The target is an HTH cro/C1-type domain-containing protein.

Target sequence: MTPPDDEEPTGIHCRLDELLAERGMTLAHLSALVGVSVVNLSILKNDRARAIRYSTLVAVCRALDCEVGDLLVRAR

Starting nanobody, numbered sequentially along the chain: QVQLQESGGGLVQAGGSLRLSCAASGNDIADSVMGWYRQAPGKEREFVAAINSIGITAYADSVKGRFTISRDNAKNTVYLQMNSLKPEDTAVYYCASPGTDYWGQGTQVTVSS

Here is the predicted structure of the unmutated complex.
């Protein structure tokens, strides 16, 4: 069994950059609204998250007024 | 469908204060993130402030410490208290939920030097 490889593609793309740009918000603004560190949000934004709590998904989607499927899509 | 109506703008001298209101009708906004945005002539619309359903706030760096966003869910209303106003705060101010494409007419704030 091999430990997770941080460099291996997850197969999921996070559209956080696009959603933030559309709303004129920064990662720091989202971090404040959601209560999740900028570091953890950056991991999500850069498609490096291997797991995400449902509570974090709900908080992020509420702050961005979007659905989970607007935020996370299958990578092409 | 939520309808949003901004009010409270006007002409004020630099250093002055204004309080903007955003009254919502249709649906209850208590569970929504609400925000204020502004657009000066010839510039892109920019984020000013937001407040989530439990009262946690975020502010643009340019207004932090001078502006305060708040909500009164009983009145289905969001407020922006603007203190220590500067000429660069001159803009039309809009209320919206992040992610909506609905922008009302806004309320004009003009800060004279």
């Amino acid at each position: 069994m091999t430990p997770p490889d941080d460099e291996e593609p997850t197969g999921i793309h996070c559209r956080l950059d696009e959603l933030l740009a559309e709303r004129g918000m920064t990662l720091a603004h989202l971090s404040a609204l959601v209560g999740v560190s900028v570091v953890n949000l950056s991991i999500l934004k850069n498609d490096r998250a291997r797991a995400i709590r449902y509570s974090t998904l709900v908080a992020v989607c509420r702050a961005l007024d979007c659905e989970v499927g607007d935020l996370l899509v299958r990578a092409r | 469908q939520v309808q949003l109506q901004e009010s409270g703008g006007g002409l004020v001298q630099a250093g002055g204060s204004l309080r903007l209101s955003c009254a919502a009708s249709g649906n209850d906004i208590a569970d929504s993130v609400m925000g204020w945005y502004r657009q000066a002539p010839g510039k892109e619309r920019e984020f000013v402030a937001a407040i989530n359903s439990i009262g946690i706030t975020a502010y643009a760096d340019s207004v932090k410490g001078r502006f305060t966003i708040s909500r009164d869910n009983a009145k289905n209303t969001v407020y922006l208290q603007m203190n220590s106003l500067k000429p660069e705060d001159t803009a039309v101010y809009y209320c919206a939920s992040p992610g909506t494409d609905y922008w009302g007419q806004g309320t004009q704030v003009t800060v004279s030097s």

All structures and binding effects described here are predicted by computation, not measured.

The first variant changes the binder's valine 33 to alanine, in CDR1, where the valine rests against the target's Ala63. Does this do anything to predicted binding? Yes, it weakens it. The variant has no reliable docked position, perhaps because alanine is too short to fill the space beside Ala63. The starting sequence remains the working design.

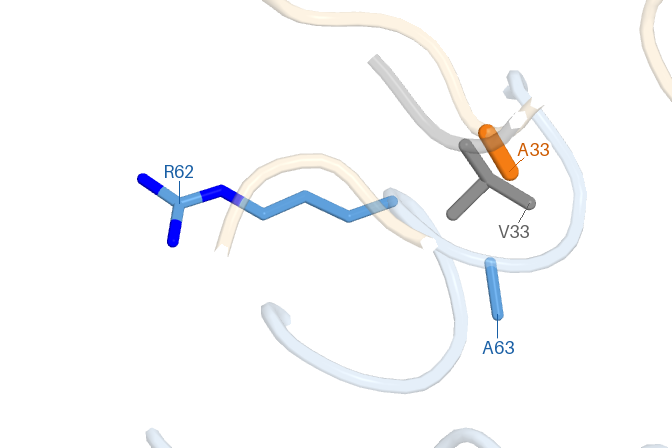
Valine 33 to alanine near the target's Arg62 and Ala63, with the old side chain gray, the new one orange and target residues blue. Dashes in these pictures mark polar contacts in a single prediction; the text follows the consensus of the predictions, so the two can differ.

Two edits come together: isoleucine 56 to valine in CDR2, and serine 97 to glycine in CDR3. Ile56 grazes the target's Ala32 and Leu33, and Ser97 its Asp65. Gain, loss or no change in predicted binding? Essentially no change. Val56 settles against Ala32, while Gly97 makes no lasting contact. Small effects may cancel, and neither edit is kept.

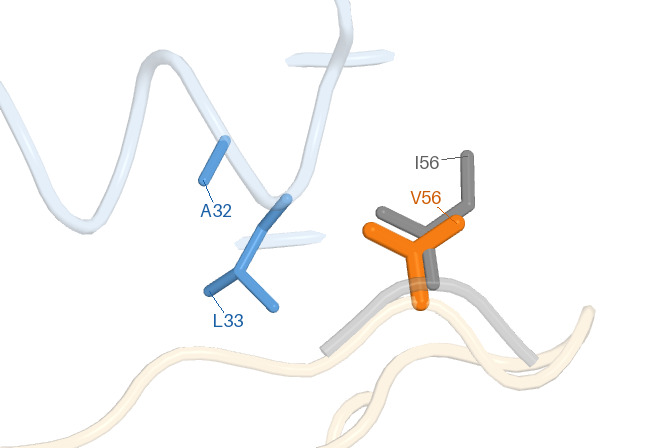
Isoleucine 56 to valine beside the target's Ala32 and Leu33.

Aspartate 101 to lysine reverses a CDR3 charge that has no stable contact with the target. Is it predicted to help or harm binding? It helps, and Lys101 joins the working design. The lysine has no firm partner either, so contacts do not explain the gain. A positive charge may simply be more comfortable near acidic target residues such as Glu22.

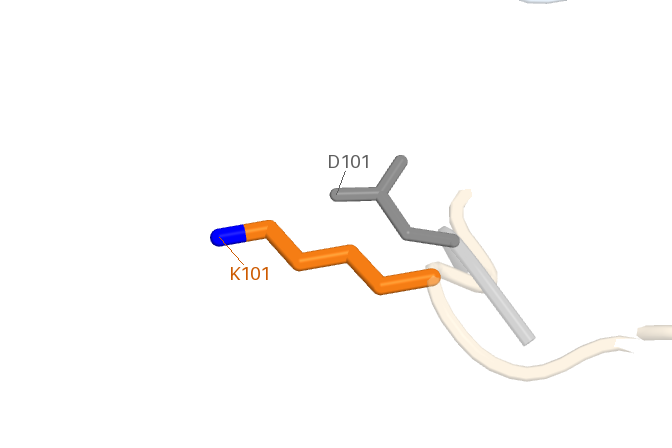
Aspartate 101 to lysine, with no target residue close enough to draw.

The binder's Gly99 lies in CDR3, just brushing the target's Arg23, Leu64 and Asp65. Would glycine 99 to arginine be expected to mature affinity? No, it erodes predicted affinity severely and is dropped. No convincing complex forms. The loop may have little room for a side chain here, or may need a backbone shape that glycine adopts easily.

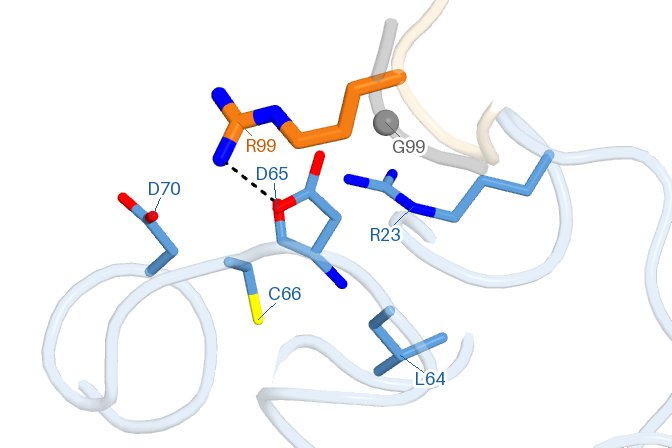
Glycine 99 to arginine among the target's Arg23, Leu64, Asp65, Cys66 and Asp70.

This variant combines valine 33 to tyrosine with glycine 99 to leucine. The valine meets the target's Ala63, and the glycine skims its Arg23, Leu64 and Asp65. Is the pair deleterious to predicted binding? Yes, strongly, and it is discarded. The binder's placement becomes uncertain. Both edits add bulk close to the target, so crowding is plausible at either site.

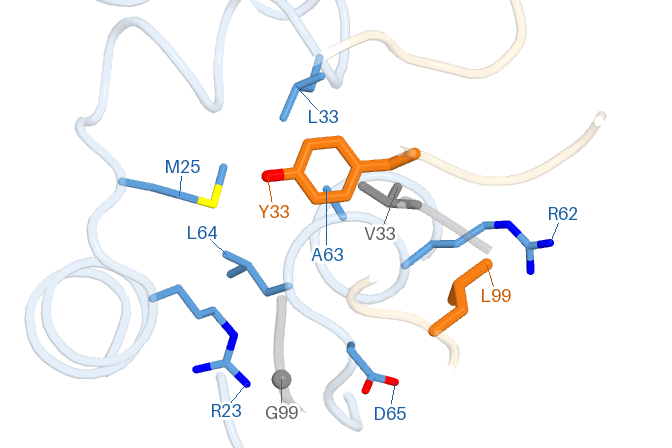
Valine 33 to tyrosine and glycine 99 to leucine, with target residues including Arg23, Ala63 and Asp65.

In the working design, the binder's Ser97 now hydrogen-bonds to the target's Asp65. Does serine 97 to aspartate affect modelled binding at all? Yes, it weakens it greatly, so serine stays. The variant cannot be docked with confidence. Since glycine was tolerated here in a paired edit, repulsion between two carboxylates is a likelier cause than the missing hydroxyl alone.

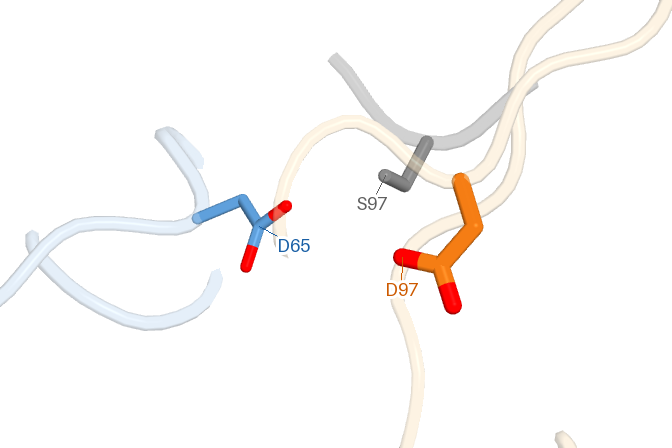
Serine 97 to aspartate near the target's Asp65, with the variant laid onto the earlier design's pose.

In CDR2, asparagine 52 to threonine comes with isoleucine 54 to aspartate. Asn52 hydrogen-bonds to the backbone of the target's Leu33, while Ile54 has no regular partner. Do the predictions show a gain, a loss or no change? A gain, and both edits are carried forward. Thr52 lies against Leu33, and Asp54 forms a salt bridge with the target's Arg62. Elsewhere, the binder's framework Tyr37 now leans on the target's Arg23 and hydrogen-bonds to its backbone, while Ser97 loses its bond to Asp65. The binder seems to settle differently, and neither edit can be credited alone.

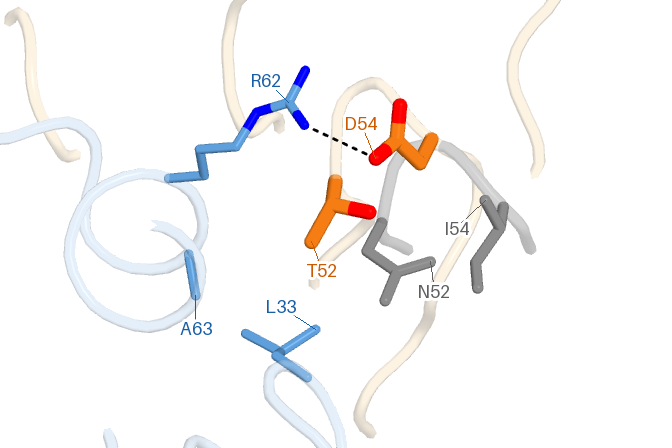
Asparagine 52 to threonine and isoleucine 54 to aspartate, with the target's Leu33, Arg62 and Ala63.

Serine 32 to tyrosine enlarges a CDR1 residue that only just reaches the target's Asp65. Does that help or harm computed binding? It helps, and Tyr32 enters the working design. The tyrosine lies against Asp65, and its broad ring probably covers surface that serine leaves open. In this design, the binder's Asp54 no longer holds its salt bridge steadily.

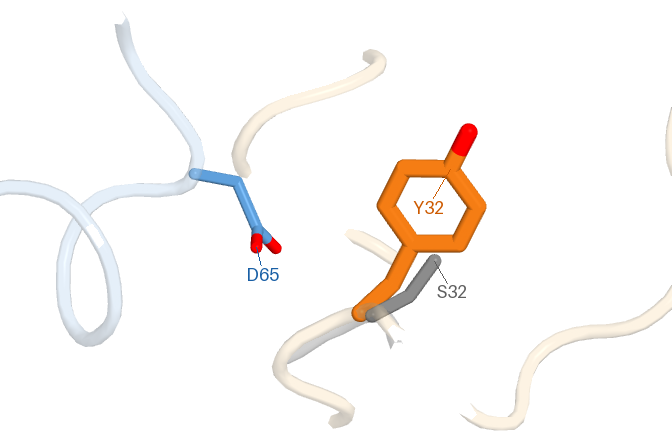
Serine 32 to tyrosine beside the target's Asp65.

Isoleucine 29 to serine, in CDR1, is paired with aspartate 54 to glutamate. Neither original residue has a persistent target contact. Would this count as affinity maturation in the predictions? No, affinity falls sharply, and both edits are rejected. Ser29 makes no stable contact, while Glu54 forms a salt bridge with the target's Arg62. However, the binder's Val33 loses its hold on the target's Asp65, and Tyr37 stops leaning on the target's Arg23. The longer acid may reach its partner at the cost of the wider fit, though Ser29 could also disturb CDR1.

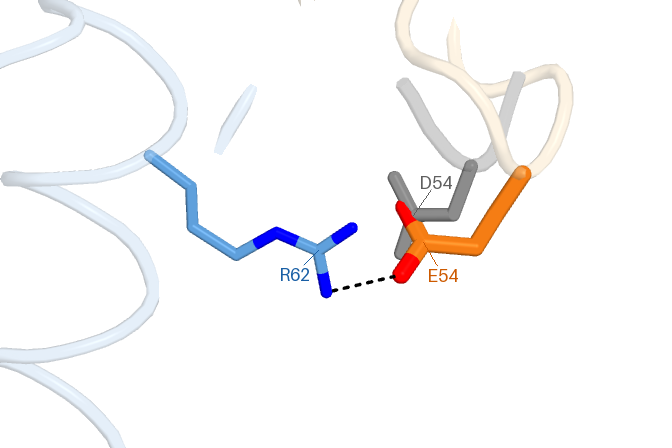
Aspartate 54 to glutamate beside the target's Arg62.

Another variant makes aspartate 31 to tryptophan and aspartate 54 to glycine. Asp31 in CDR1 grazes the target's Asp65, and Asp54 has no steady partner. Is this predicted to be deleterious? Yes, markedly, and the working design stands. No dependable binding position emerges. The large ring might crowd the interface, or glycine might loosen CDR2 and remove a useful charge.

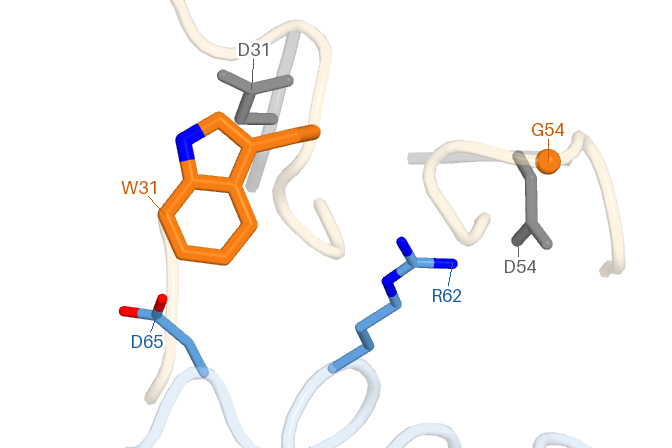
Aspartate 31 to tryptophan and aspartate 54 to glycine, with the target's Arg62 and Asp65.

Valine 33 to tyrosine is tried with threonine 57 to tryptophan. Val33 now nestles against the target's Ala63 and Asp65, and its backbone hydrogen-bonds to Asp65. Thr57 in CDR2 lightly touches the target's Ala32 and Leu33. Does the pair do anything to predicted binding? Yes, it weakens it badly and is set aside. Docking is again unreliable. Both variants containing Tyr33 fare poorly, which suggests a cramped site, although each carries another bulky edit.

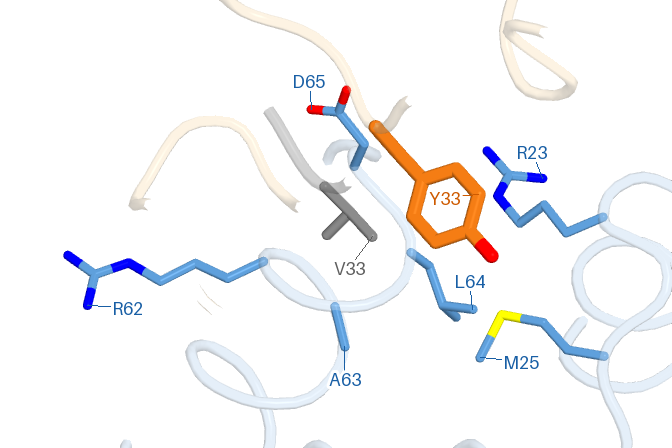
Valine 33 to tyrosine among target residues including Arg62, Ala63 and Asp65.

Valine 33 to asparagine accompanies lysine 101 to tyrosine. Val33 contacts the target's Ala63 and Asp65, while Lys101 now brushes its Glu22. Gain, loss or no change in modelled binding? A large loss, so neither is kept. The complex has no trustworthy arrangement. A polar amide may suit the methyl group of Ala63 poorly, but the variant also gives up the charge introduced earlier at position 101.

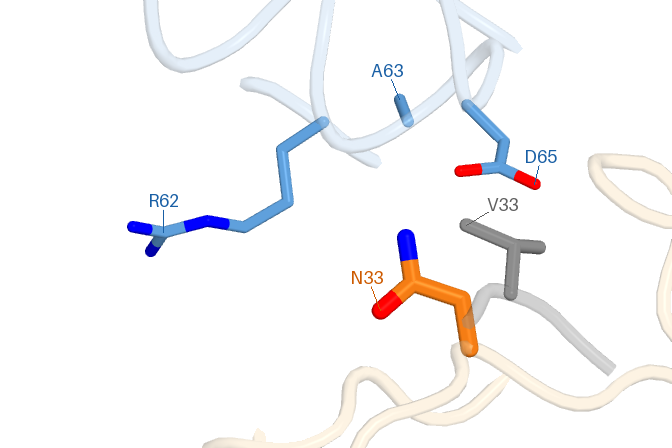
Valine 33 to asparagine near the target's Arg62, Ala63 and Asp65.

Here aspartate 54 to glutamate goes with proline 98 to valine. Asp54 lacks a consistent contact, and Pro98 in CDR3 rests on the target's Arg23. Are these edits expected to help or harm binding? They harm it and are dropped. Glu54 bridges to the target's Arg62 and Val98 still meets Arg23, but the binder's Tyr32 comes away from the target's Asp65. Either the longer acid or the loss of proline's rigidity could shift the fit.

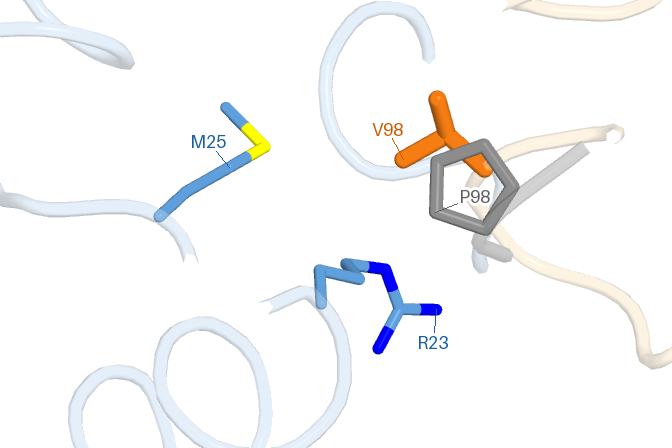
Proline 98 to valine beside the target's Arg23 and Met25.

Valine 33 to alanine is now tested alone in the working design, where the valine engages the target's Ala63 and Asp65. Would it be predicted to mature affinity? No, it erodes it heavily, and valine stays. Ala33 only skims the target's Arg62 and Ala63. The binder's Tyr37 and Ala58 also stop resting against the target's Arg23 and His29, respectively, suggesting that valine's branched side chain helps seat the whole interface.

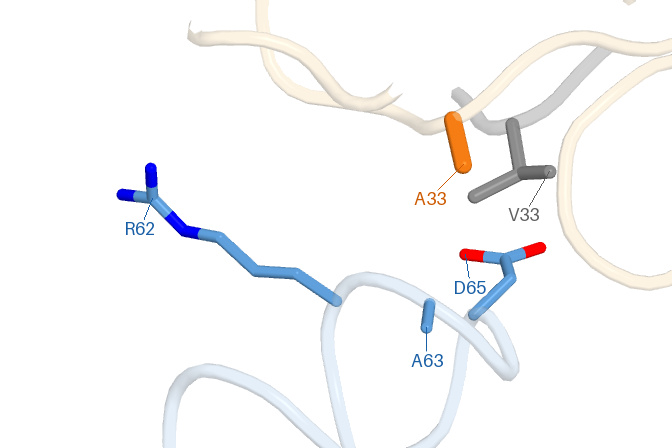
Valine 33 to alanine with the target's Arg62, Ala63 and Asp65.

Aspartate 28 to valine, in CDR1, comes with isoleucine 56 to asparagine. Asp28 has no lasting target contact, while Ile56 now lies against the target's Leu33. Is the pair deleterious to computed binding? No, it is advantageous, and both edits join the working design. Asn56 stays against Leu33 and adds a hydrogen bond to its backbone, while the binder's Thr52 now also reaches the target's Ala63. Val28 finds no partner. The asparagine's amide offers the more visible explanation, but its effect is not isolated.

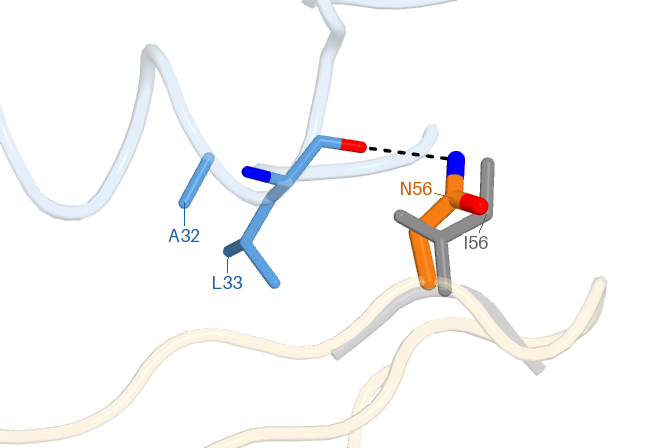
Isoleucine 56 to asparagine beside the target's Ala32 and Leu33.

Isoleucine 29 to glycine is combined with proline 98 to leucine. Ile29 has no stable target contact, and Pro98 sits against the target's Arg23. Does this change predicted binding at all? Yes, it weakens it greatly, and both are discarded. Gly29 remains without a partner, and Leu98 meets the target's Met25 instead of Arg23. The binder's Val33 lets go of the target's Asp65, and Thr52 of its Ala63. A larger, more flexible residue in CDR3 may nudge the binder out of place.

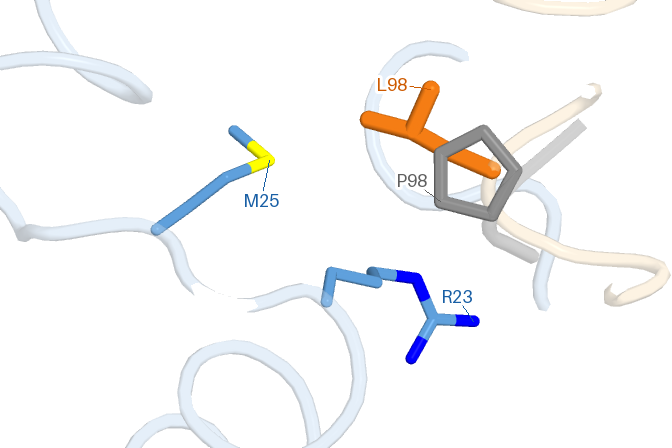
Proline 98 to leucine near the target's Arg23 and Met25.

Isoleucine 29 to glycine is also tried with threonine 100 to leucine, in CDR3. Neither original residue holds on to the target. Is the prediction a gain, a loss or no change? No real change, so the working design stays. Neither new residue makes a steady contact. That Gly29 is tolerated here points toward Leu98 as the main problem in the previous variant.

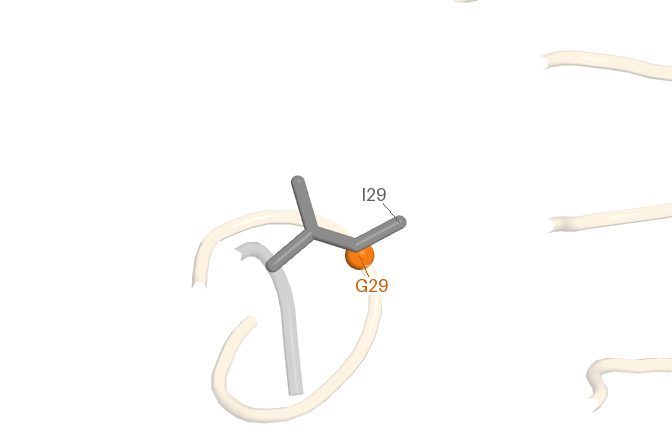
Isoleucine 29 to glycine, with no target residue near enough to show.

Valine 33 to alanine is paired with threonine 100 to leucine. Val33 fits against the target's Ala63 and Asp65 and bonds to Asp65 through its backbone, while Thr100 has no regular partner. Does this help or harm predicted binding? It harms it, and neither edit is kept. Ala33 retains the backbone hydrogen bond but loses the close side-chain fit, and Leu100 gains no contact. With alanine also faring poorly alone, the smaller side chain at position 33 is the likely cause.

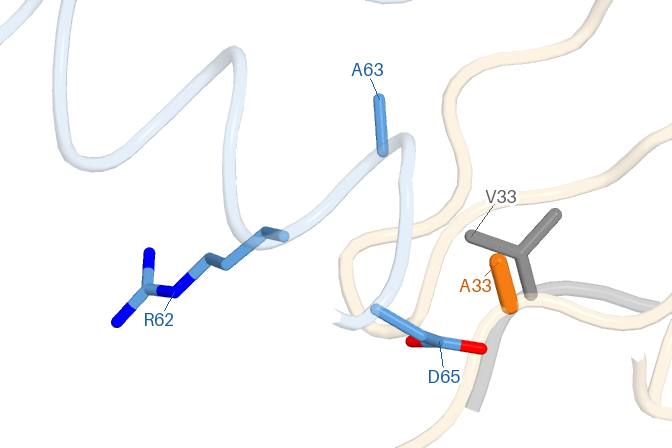
Valine 33 to alanine alongside the target's Arg62, Ala63 and Asp65.

The best design overall carries Val28, Tyr32, Thr52, Asp54, Asn56 and Lys101. It is predicted to bind far better than the start, with a confidently modelled interface in which Asp54 again pairs with the target's Arg62.

Final sequence: QVQLQESGGGLVQAGGSLRLSCAASGNVIADYVMGWYRQAPGKEREFVAAITSDGNTAYADSVKGRFTISRDNAKNTVYLQMNSLKPEDTAVYYCASPGTKYWGQGTQVTVSS

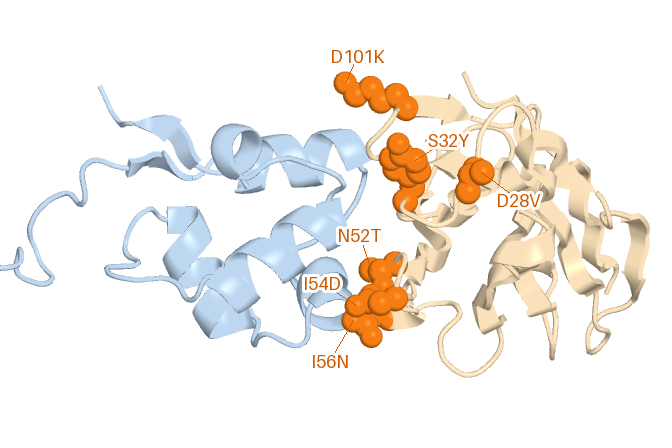
The whole final complex, with the target pale blue, the binder pale orange and side chains that differ from the start as orange spheres.

Against this target, the predictions favor a compact, branched, nonpolar residue at binder position 33: valine fits against the target's Ala63 and Asp65 while its backbone bonds to Asp65. An aromatic ring at position 32 adds cover over the same aspartate. In CDR2, they favor Ala50, Thr52, Asn56 and Ala58 gathered around the target's Leu33, with an amide bonding to its backbone and a short acid at position 54 facing the target's Arg62. The binder's framework Tyr37 and CDR3 Pro98 hold the target's Arg23, while framework Phe47 covers its Met25 and His29. Lysine is preferred to aspartate at binder position 101, despite lacking a firm contact.

The predictions argue against shrinking the binder's Val33, placing an acid at position 97 beside the target's Asp65, or putting a large side chain at position 99. Tyrosine or asparagine at 33, glutamate at 54 and replacements for Pro98 also look unfavorable, though these appear only in paired edits. A new salt bridge appears to be worth little if the surrounding fit loosens.